Student: The target is RuvC, the crossover junction endodeoxyribonuclease of Chlamydia felis: MTQLIMGIDPGTLVSGYAIILVEQRYKIRAHSYGAIRLSSKDSLTQRYKQLFQTISGVLNDITPDAVVLETQYVHKNPQSTIKLGMARGVLVLAAALRDIPVFEYAPNVAKRAVVGRGNASKQQVQLMVSKMLNIPDVLNANCEDIADAFALAICHAHTSSYDFLGVR

The starting design is an 82-residue minibinder: MRRIRRSVQGSKVAEIEYPPLDPEGKWQEVIARFPDSDDPDDEDAPREPVWIRATPNGIEILLENGSFFGLSHEAVAELLVR

Here is the predicted structure of the unmutated complex.
Amino acid sequence: MTQLIMGIDPGTLVSGYAIILVEQRYKIRAHSYGAIRLSSKDSLTQRYKQLFQTISGVLNDITPDAVVLETQYVHKNPQSTIKLGMARGVLVLAAALRDIPVFEYAPNVAKRAVVGRGNASKQQVQLMVSKMLNIPDVLNANCEDIADAFALAICHAHTSSYDFLGVR
Amino acid sequence: MRRIRRSVQGSKVAEIEYPPLDPEGKWQEVIARFPDSDDPDDEDAPREPVWIRATPNGIEILLENGSFFGLSHEAVAELLVR
Repeated sequence: MTQLIMGIDPGTLVSGYAIILVEQRYKIRAHSYGAIRLSSKDSLTQRYKQLFQTISGVLNDITPDAVVLETQYVHKNPQSTIKLGMARGVLVLAAALRDIPVFEYAPNVAKRAVVGRGNASKQQVQLMVSKMLNIPDVLNANCEDIADAFALAICHAHTSSYDFLGVR
Repeated sequence: MRRIRRSVQGSKVAEIEYPPLDPEGKWQEVIARFPDSDDPDDEDAPREPVWIRATPNGIEILLENGSFFGLSHEAVAELLVR
């Protein structure tokens, strides 16, 4: 009956992750979260290795029932798109090696699940996550990636509760 | 004193022993051990500062490189070392 859902918001230098605990009667609580900082002084190869090893360690310590990512989209800077795609691939591989299913949601879908509006600002997402999970420190400007990761996990929790052959 | 063990930075594990934390959530410096995951009991493992604080739902830990993580009380219980 208890389910752990991990959201991940990948970045080229900072990736945020968040794990929620889903209990009976659709109670959602924060379980753990973090920010993984990579050094711009390291090569891309070393950064991907570091990211893979770090997230693999997190998955070994706290094994979620699902990993949730944002749907990949094209940024104005093509190099950023490629680098984010590679980081995302590293994260997917870490989950796949542990047979953890990976789910994807568009940004507007995740925002709608948390705030009720698909075009919500990052600050609105931070505020709602803080209130829903009683984690006021997520309001810190440096925690936007963690709030986005929580939103992805919450979105999956809501979607999966309706995910039985058209049952609502 | 509590002691938790958590995978960090690549293949390293952070072993963090800490006293009762400030209930108002001030950051406190503690010295953590950083053994490799394949030799967690290495007495010569590097020792480095980390910063820890209480939060309403658990603890937060900040590493020297700026990475940090938060753990609910349930998550702390899962990571405790005897």

How does it sit on the target?

Tutor: Every structure and binding outcome here comes from computational prediction, not measurement. The binder's sixth strand pairs with a target strand, with Phe68, Gly70 and Ser72 making backbone hydrogen bonds to target Ala35, Tyr33 and His31, respectively. Its first strand and the following loop lie against the target helix carrying Thr54, Gly57 and Asp61. Binder Arg53 and Glu74 add salt bridges to target Asp137 and Arg29.

Student: The first round is Gly66Trp, at a binder glycine that only grazes target Arg37. What happens?

Tutor: The modelled interaction stays about the same. Tryptophan also just grazes Arg37, so its bulk apparently finds little to rest on. The starting design remains the current lead.

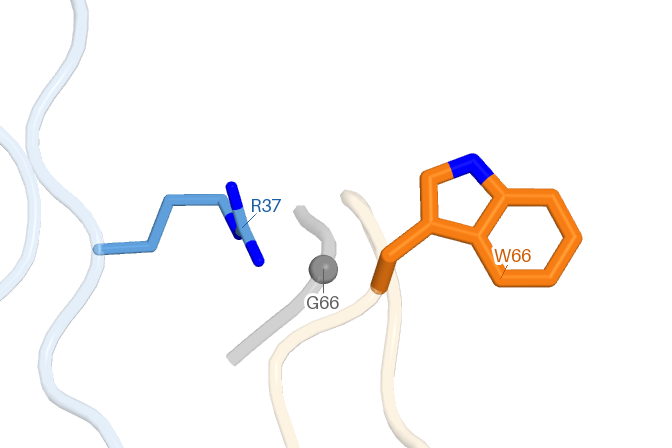
Gly66Trp near target Arg37, with the old residue gray, the new one orange and target residues blue. Throughout, dashed lines are the polar contacts of just the one model drawn; the discussion ignores those that don't recur across predictions.

Student: Next is Ser7His/Glu60Val/Ser72His/Glu78Tyr. The old side chains hydrogen-bond to the target: Ser7 to Asp61, Glu60 to Tyr33, and Ser72 and Glu78 to His31.

Tutor: This is expected to be a weaker binder. His7 keeps its bonds, His72 adds target Ala30 and Ile135, and Tyr78 moves to target Asp61 and Ile62. Val60 loses the Tyr33 bond, a possible cost, though no replacement is isolated.

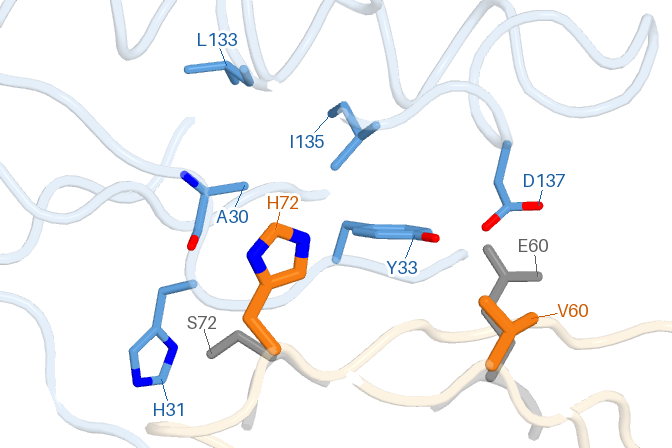
Ser72His and Glu60Val with target Ala30, His31, Tyr33 and Ile135.

Student: What about Gly70Asn/Leu71Thr? Gly70 pairs with the backbone of target Tyr33, while Leu71 hardly reaches target His31 and Ser32.

Tutor: Predicted binding is essentially unchanged. Asn70 keeps the pairing and adds packing and a hydrogen bond with Tyr33, but binder Glu60 loses its own bond there. Thr71 stays marginal. Gains and losses may cancel.

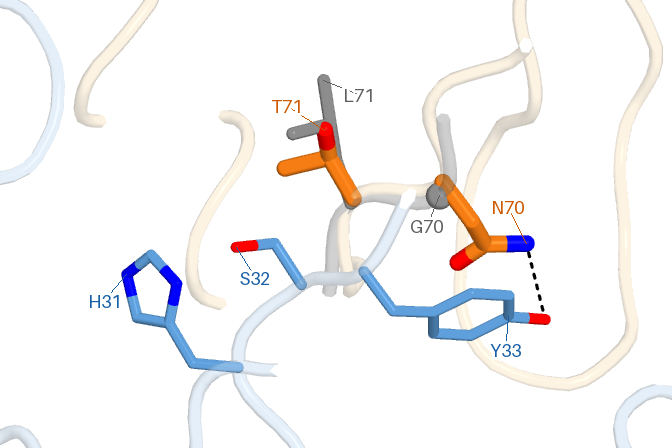
Gly70Asn/Leu71Thr beside target His31, Ser32 and Tyr33.

Student: Phe69Thr/Gly70Val changes that glycine again, plus a phenylalanine that brushes target Tyr17, Tyr33 and Gly34.

Tutor: Again the modelled interaction holds level. Thr69 hydrogen-bonds to Tyr17 and the Tyr33 backbone, and Val70 rests on Tyr33. Binder Arg6 and Glu60 lose their bonds to those tyrosines, which suggests a mere exchange of partners.

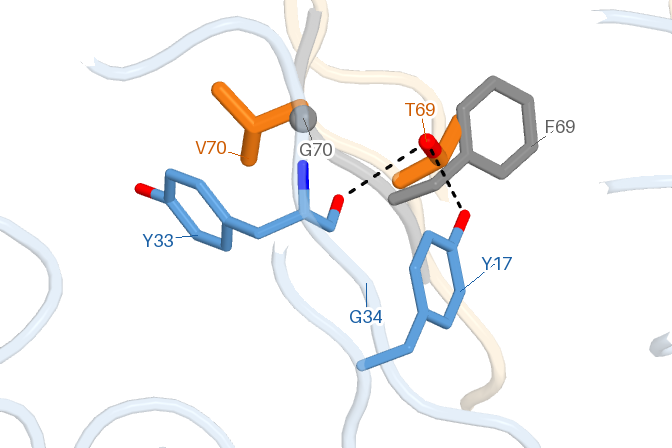
Phe69Thr/Gly70Val with target Tyr17, Tyr33 and Gly34.

Student: And Gly10Ser/Glu60Val/Asn65Tyr/Gly70Ile? Gly10's backbone bonds to target Thr54, Asn65 skims target Arg37, and Glu60 and Gly70 both hold target Tyr33.

Tutor: A far weaker binder is expected. It cannot be placed reliably on the target, so there are no new contacts to interpret.

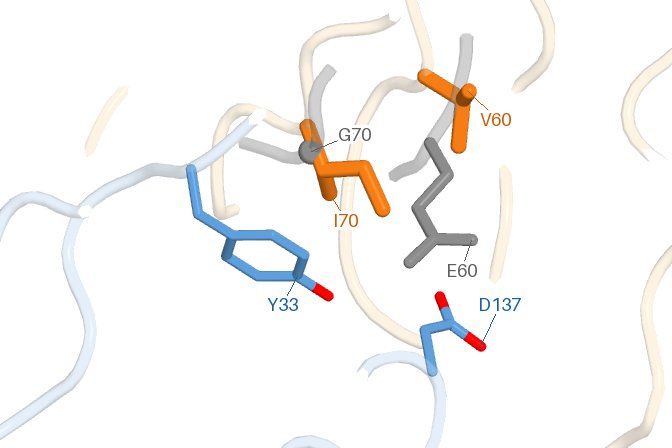
Gly70Ile and Glu60Val with target Tyr33 and Asp137.

Student: Ser67Glu/Gly70Leu replaces two residues bonded to the target backbone, at Arg37 and Tyr33.

Tutor: The modelled interaction gets much weaker, again without a trustworthy placement. Both this round and the previous one put a large hydrophobic residue at binder position 70. That might disturb strand pairing, but the accompanying replacements could also be responsible.

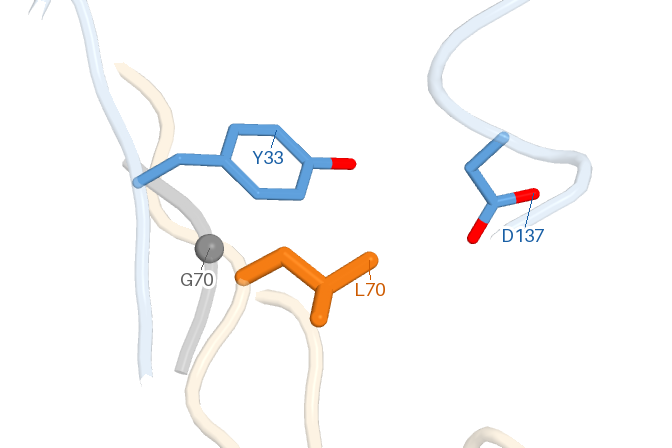
Gly70Leu with target Tyr33 and Asp137.

Student: What does Gln9Leu do? The glutamine makes only glancing contact with target Gln50 and Thr54.

Tutor: It is expected to give a stronger binder, which becomes the current lead. Leu9 lightly touches the same residues and target Ile36, while binder Phe69 settles against target Tyr17. A nonpolar side chain may suit this spot, though such light contacts explain little.

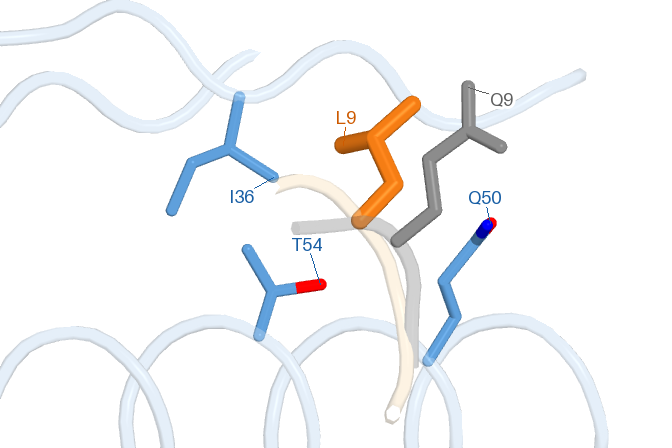
Gln9Leu near target Ile36, Gln50 and Thr54.

Student: Then comes Leu9Met/Gly10Glu/Ser37Glu/Ser67Thr. Leu9 has those light contacts, Gly10 bonds to target Thr54, Ser67 bonds to target Arg37, and binder Ser37 has no stable target partner.

Tutor: Here the modelled interaction gets far weaker. Thr67 adds packing against target Ile36, but the binder shifts, and Met9, Glu10 and Glu37 find no lasting contact. Binder Ser7 loses target Gly57, so the first strand seems to have slipped.

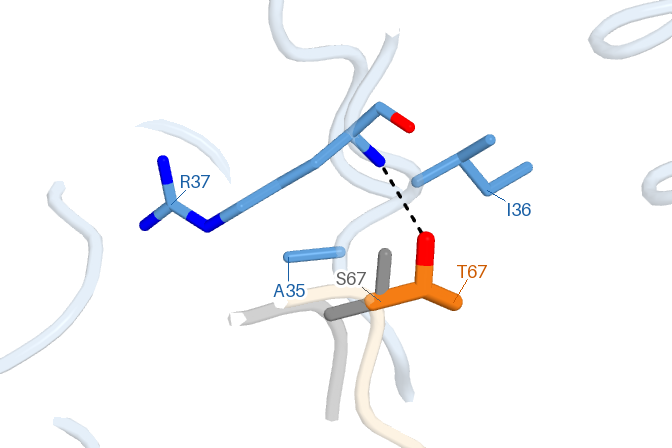
Ser67Thr beside target Ala35, Ile36 and Arg37.

Student: Arg6Leu/Leu9Met/Gly10Glu/Ser67Thr repeats three of those, keeps Ser37, and replaces an arginine that hydrogen-bonds to target Tyr17.

Tutor: This is expected to be a stronger binder and takes over as the current lead. Met9 lies against target Gln53, Glu10 pairs with that residue's backbone and touches target Ser56, and Thr67 meets target Ile36 while keeping the Arg37 bond. Leu6 only skims target Asp61. The shared replacements seem to depend on context: removing Arg6, keeping Ser37, or both may let the loop settle on the helix.

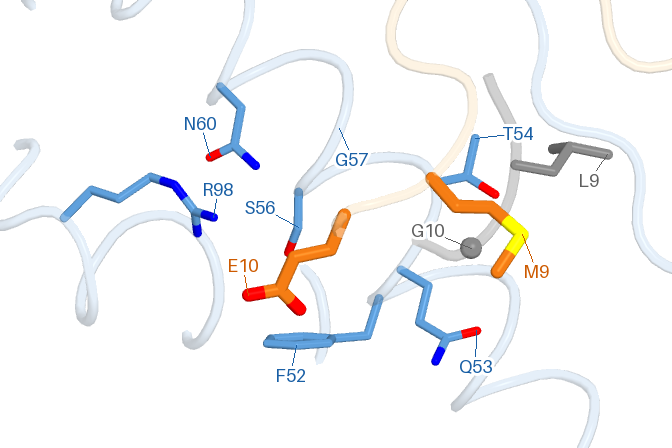
Gly10Glu and Leu9Met with target Gln53, Ser56, Asn60 and Arg98, the old binder laid onto the new pose.

Student: How about Ser7Arg? The serine sits against target Gly57 and bonds to target Asp61 through both backbone and side chain.

Tutor: Expected binding hardly moves. Arg7 forms a salt bridge with Asp61 and reaches target Asn60, but ordering a long, flexible side chain may offset the gain. Ser7 stays.

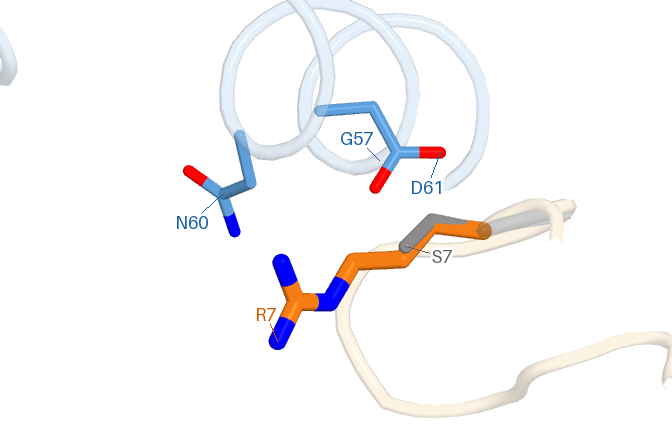
Ser7Arg with target Gly57, Asn60 and Asp61.

Student: In Phe69His/Glu78Lys, the phenylalanine sits loosely by target Tyr17, Tyr33, Gly34 and Val58, and the glutamate bonds to target His31.

Tutor: The modelled interaction gets slightly stronger, making this the current lead. His69 both packs against Tyr17 and hydrogen-bonds to it, while Lys78 has no consistent target contact. A polar ring plausibly suits the tyrosine's hydroxyl, though the two replacements are not separated.

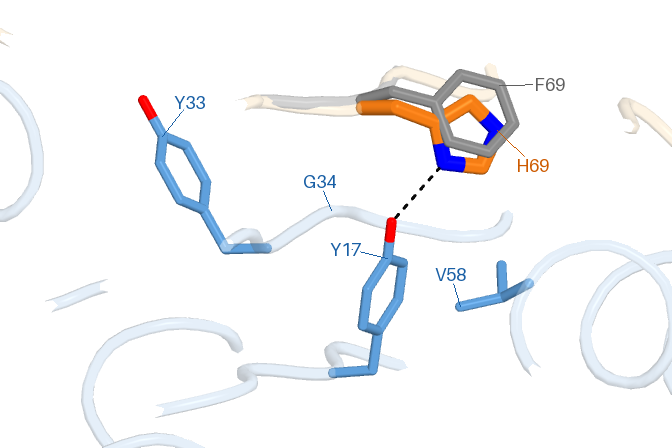
Phe69His among target Tyr17, Tyr33, Gly34 and Val58.

Student: And Met9Leu/Glu74Tyr? Met9 rests on target Gln53, and Glu74 has its salt bridge to target Arg29.

Tutor: There is no appreciable change in predicted binding. Leu9 covers target Gln53 and Thr54, and Tyr74 trades the salt bridge for packing on target His31, apparently an even swap. Neither is carried forward.

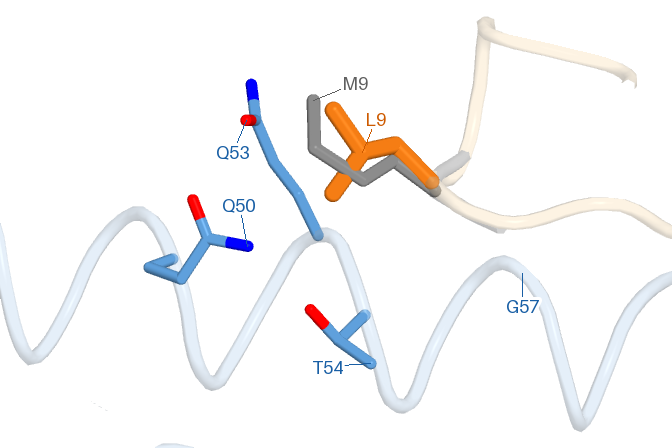
Met9Leu with target Gln50, Gln53, Thr54 and Gly57.

Student: Gly70Arg comes alone, at the glycine paired with target Tyr33.

Tutor: The result is expected to be a weaker binder. Arg70 keeps the pairing, lies on Tyr33 and bonds to the backbone of target Asp137. However, binder Glu60, Asn57 and Glu10 lose their links to target Tyr33, Asn134 and Arg98, respectively. The long side chain probably unsettles more than it adds.

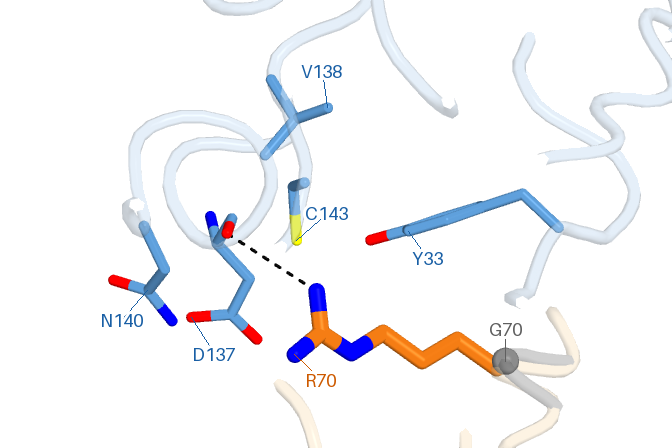
Gly70Arg with target Tyr33, Asp137 and nearby residues.

Student: Glu10Gly/His69Phe restores two starting residues. Glu10 currently contacts target Gln53, Ser56, Asn60 and Arg98, and His69 holds target Tyr17.

Tutor: The modelled interaction gets much weaker. Gly10 scarcely reaches Gln53, Phe69 only brushes Tyr17, and binder Met9 loses its packing. Since the round introducing His69 brings only a slight gain, losing Glu10 may be the larger cost.

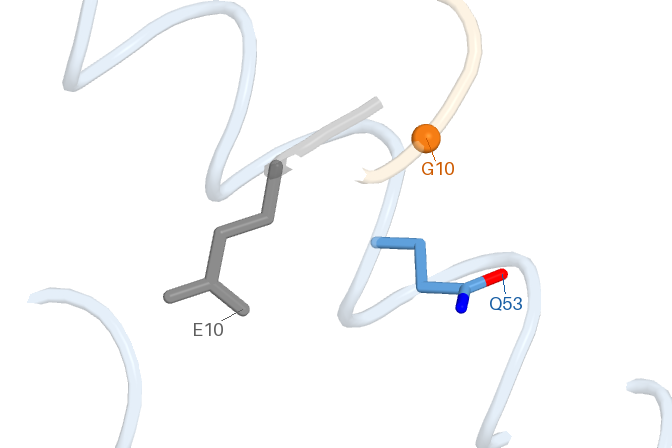
Glu10Gly near target Gln53, the old binder laid onto the new pose.

Student: What of Met9Ser/Glu10Gln/Thr67Leu/Leu79Tyr? Met9 and Glu10 hold the helix around target Gln53, Thr67 contacts target Ile36 and Arg37, and Leu79 leans on target Asp61.

Tutor: A weaker binder is expected. Ser9 still meets Gln53 and Tyr79 adds target Ile62, but neutral Gln10 lacks the salt bridge to target Arg98. Leu67 touches target Thr54 and has no hydroxyl for the Arg37 backbone. Those polar losses may outweigh the new packing.

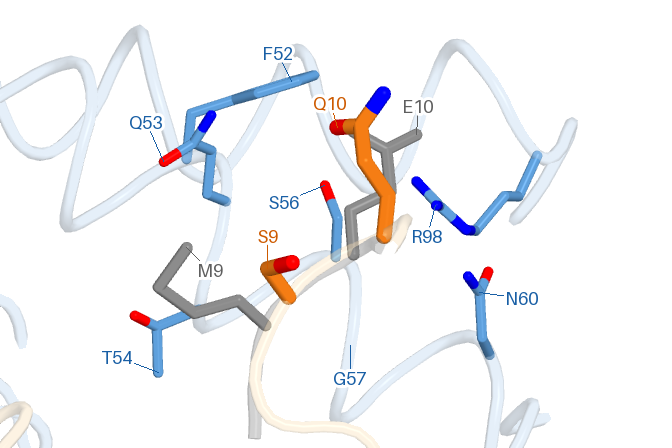
Glu10Gln and Met9Ser with target Gln53, Ser56, Asn60 and Arg98.

Student: Asn57Val/Glu60Phe/Thr67Tyr/Leu79Tyr changes Thr67 and Leu79 again, along with residues bonded to target Asn134 and Tyr33.

Tutor: That makes the modelled interaction far weaker. Val57 and Phe60 touch those partners without hydrogen bonds. Tyr67 bonds to target Arg37 and Gln50, and Tyr79 again reaches target Ile62, yet binder Met9 and Glu10 lose several helix contacts. Both lost bonds and added bulk could contribute.

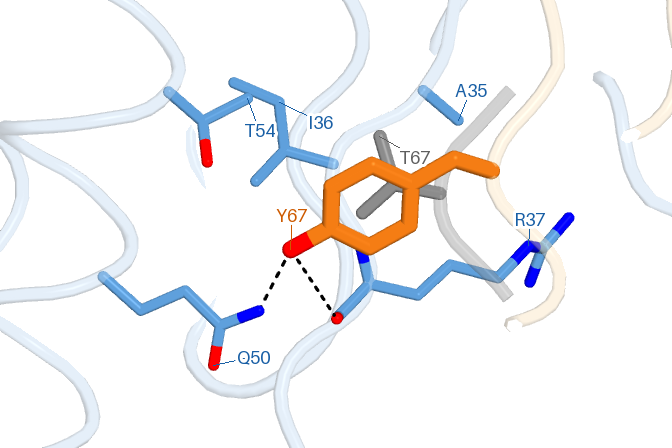
Thr67Tyr with target Ile36, Arg37, Gln50 and Thr54.

Student: Next is Leu6Asn/Ser7Tyr. Leu6 grazes target Asp61, while Ser7 bonds to it and sits on target Gly57.

Tutor: This is expected to be a much weaker binder. Asn6 remains peripheral. Tyr7 packs more widely but loses the side-chain bond to Asp61, and binder Met9 and Glu10 lose contacts with target Gln53 and Ser56. Perhaps a rigid ring displaces the strand where flexible arginine can adapt.

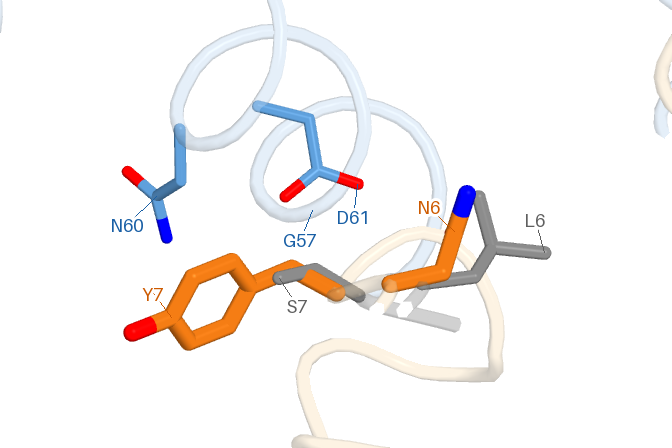
Leu6Asn/Ser7Tyr beside target Gly57, Asn60 and Asp61.

Student: And Val8Ala? That valine makes only faint contact with target Thr54.

Tutor: The modelled interaction gets far weaker. Ala8 has the same faint contact, so direct packing does not explain it. Its neighbours rearrange, with binder Ser11 replacing Glu10 as the backbone partner of target Gln53. Valine favors strand geometry and may keep this segment in register.

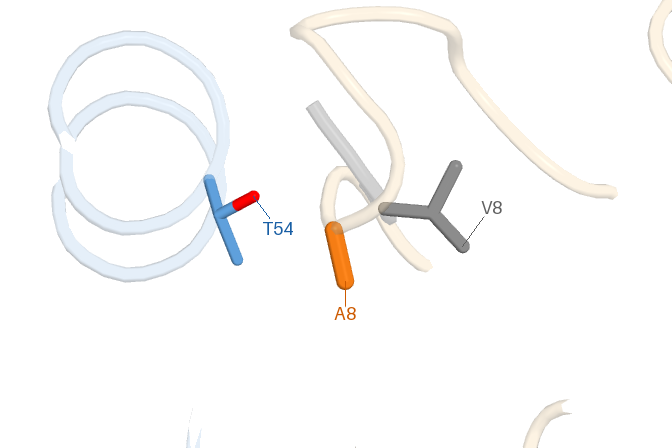
Val8Ala near target Thr54.

Student: What about Met9Phe/Glu10Tyr/Phe68Leu/His69Phe? Met9 and Glu10 hold the target helix, Phe68 nestles among target Tyr33, Ala35 and Ile146, and His69 bonds to target Tyr17.

Tutor: It is expected to be a weaker binder. Phe9 has no stable contact, Tyr10 moves to target Gln50, and Phe69 rests on target Tyr17 and Thr54 without a hydrogen bond. Leu68 keeps only its backbone pairing. Any of these losses could matter.

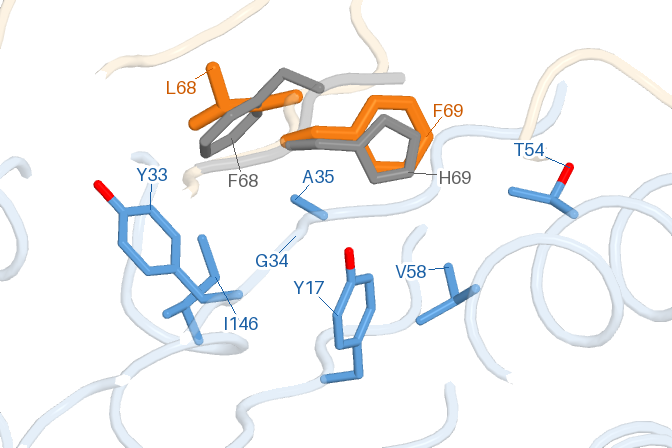
Phe68Leu and His69Phe with target Tyr17, Tyr33, Ala35 and Ile146.

Student: Which design comes out best overall?

Tutor: The one from the Phe69His/Glu78Lys round, expected to be a far stronger binder than the start. It carries Arg6Leu/Gln9Met/Gly10Glu/Ser67Thr/Phe69His/Glu78Lys, and its interface is confidently predicted.

Its sequence is: MRRIRLSVMESKVAEIEYPPLDPEGKWQEVIARFPDSDDPDDEDAPREPVWIRATPNGIEILLENGTFHGLSHEAVAKLLVR

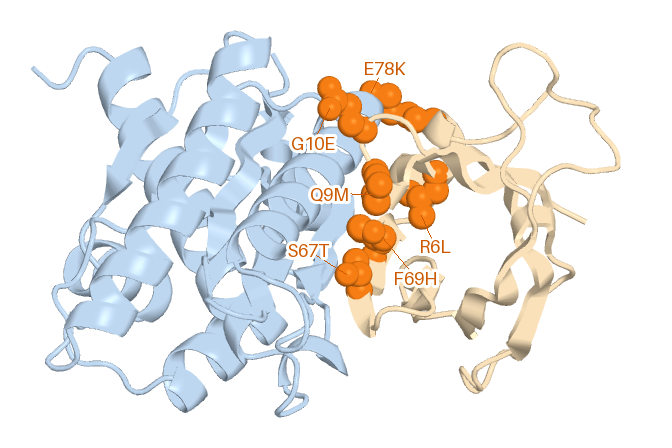
The whole final complex, target pale blue and binder pale orange, with side chains that differ from the start as orange spheres.

Student: So what does this target want from a binder?

Tutor: The predictions favor a strand paired with target His31, Tyr33 and Ala35. Along it, they favor a small hydroxyl residue at binder position 67 for the target Arg37 backbone, phenylalanine at 68 against target Tyr33 and Ile146, and, more tentatively, histidine at 69 for target Tyr17. Glycine suffices at 70, with asparagine and valine tolerated in combinations. Nearby, binder Asn57 and Glu60 supply hydrogen bonds that appear worth keeping.

On the target helix, they favor binder Ser7 bonded to target Asp61, valine at 8, methionine or leucine at 9, and glutamate at 10 reaching target Arg98, provided the loop can settle. They disfavor alanine at 8 and arginine at 70, as well as combinations with large hydrophobic residues at 70, rings at 7 or nonpolar residues at 60. Extra contacts offer little predicted benefit when they disturb the hold on either the strand or the helix.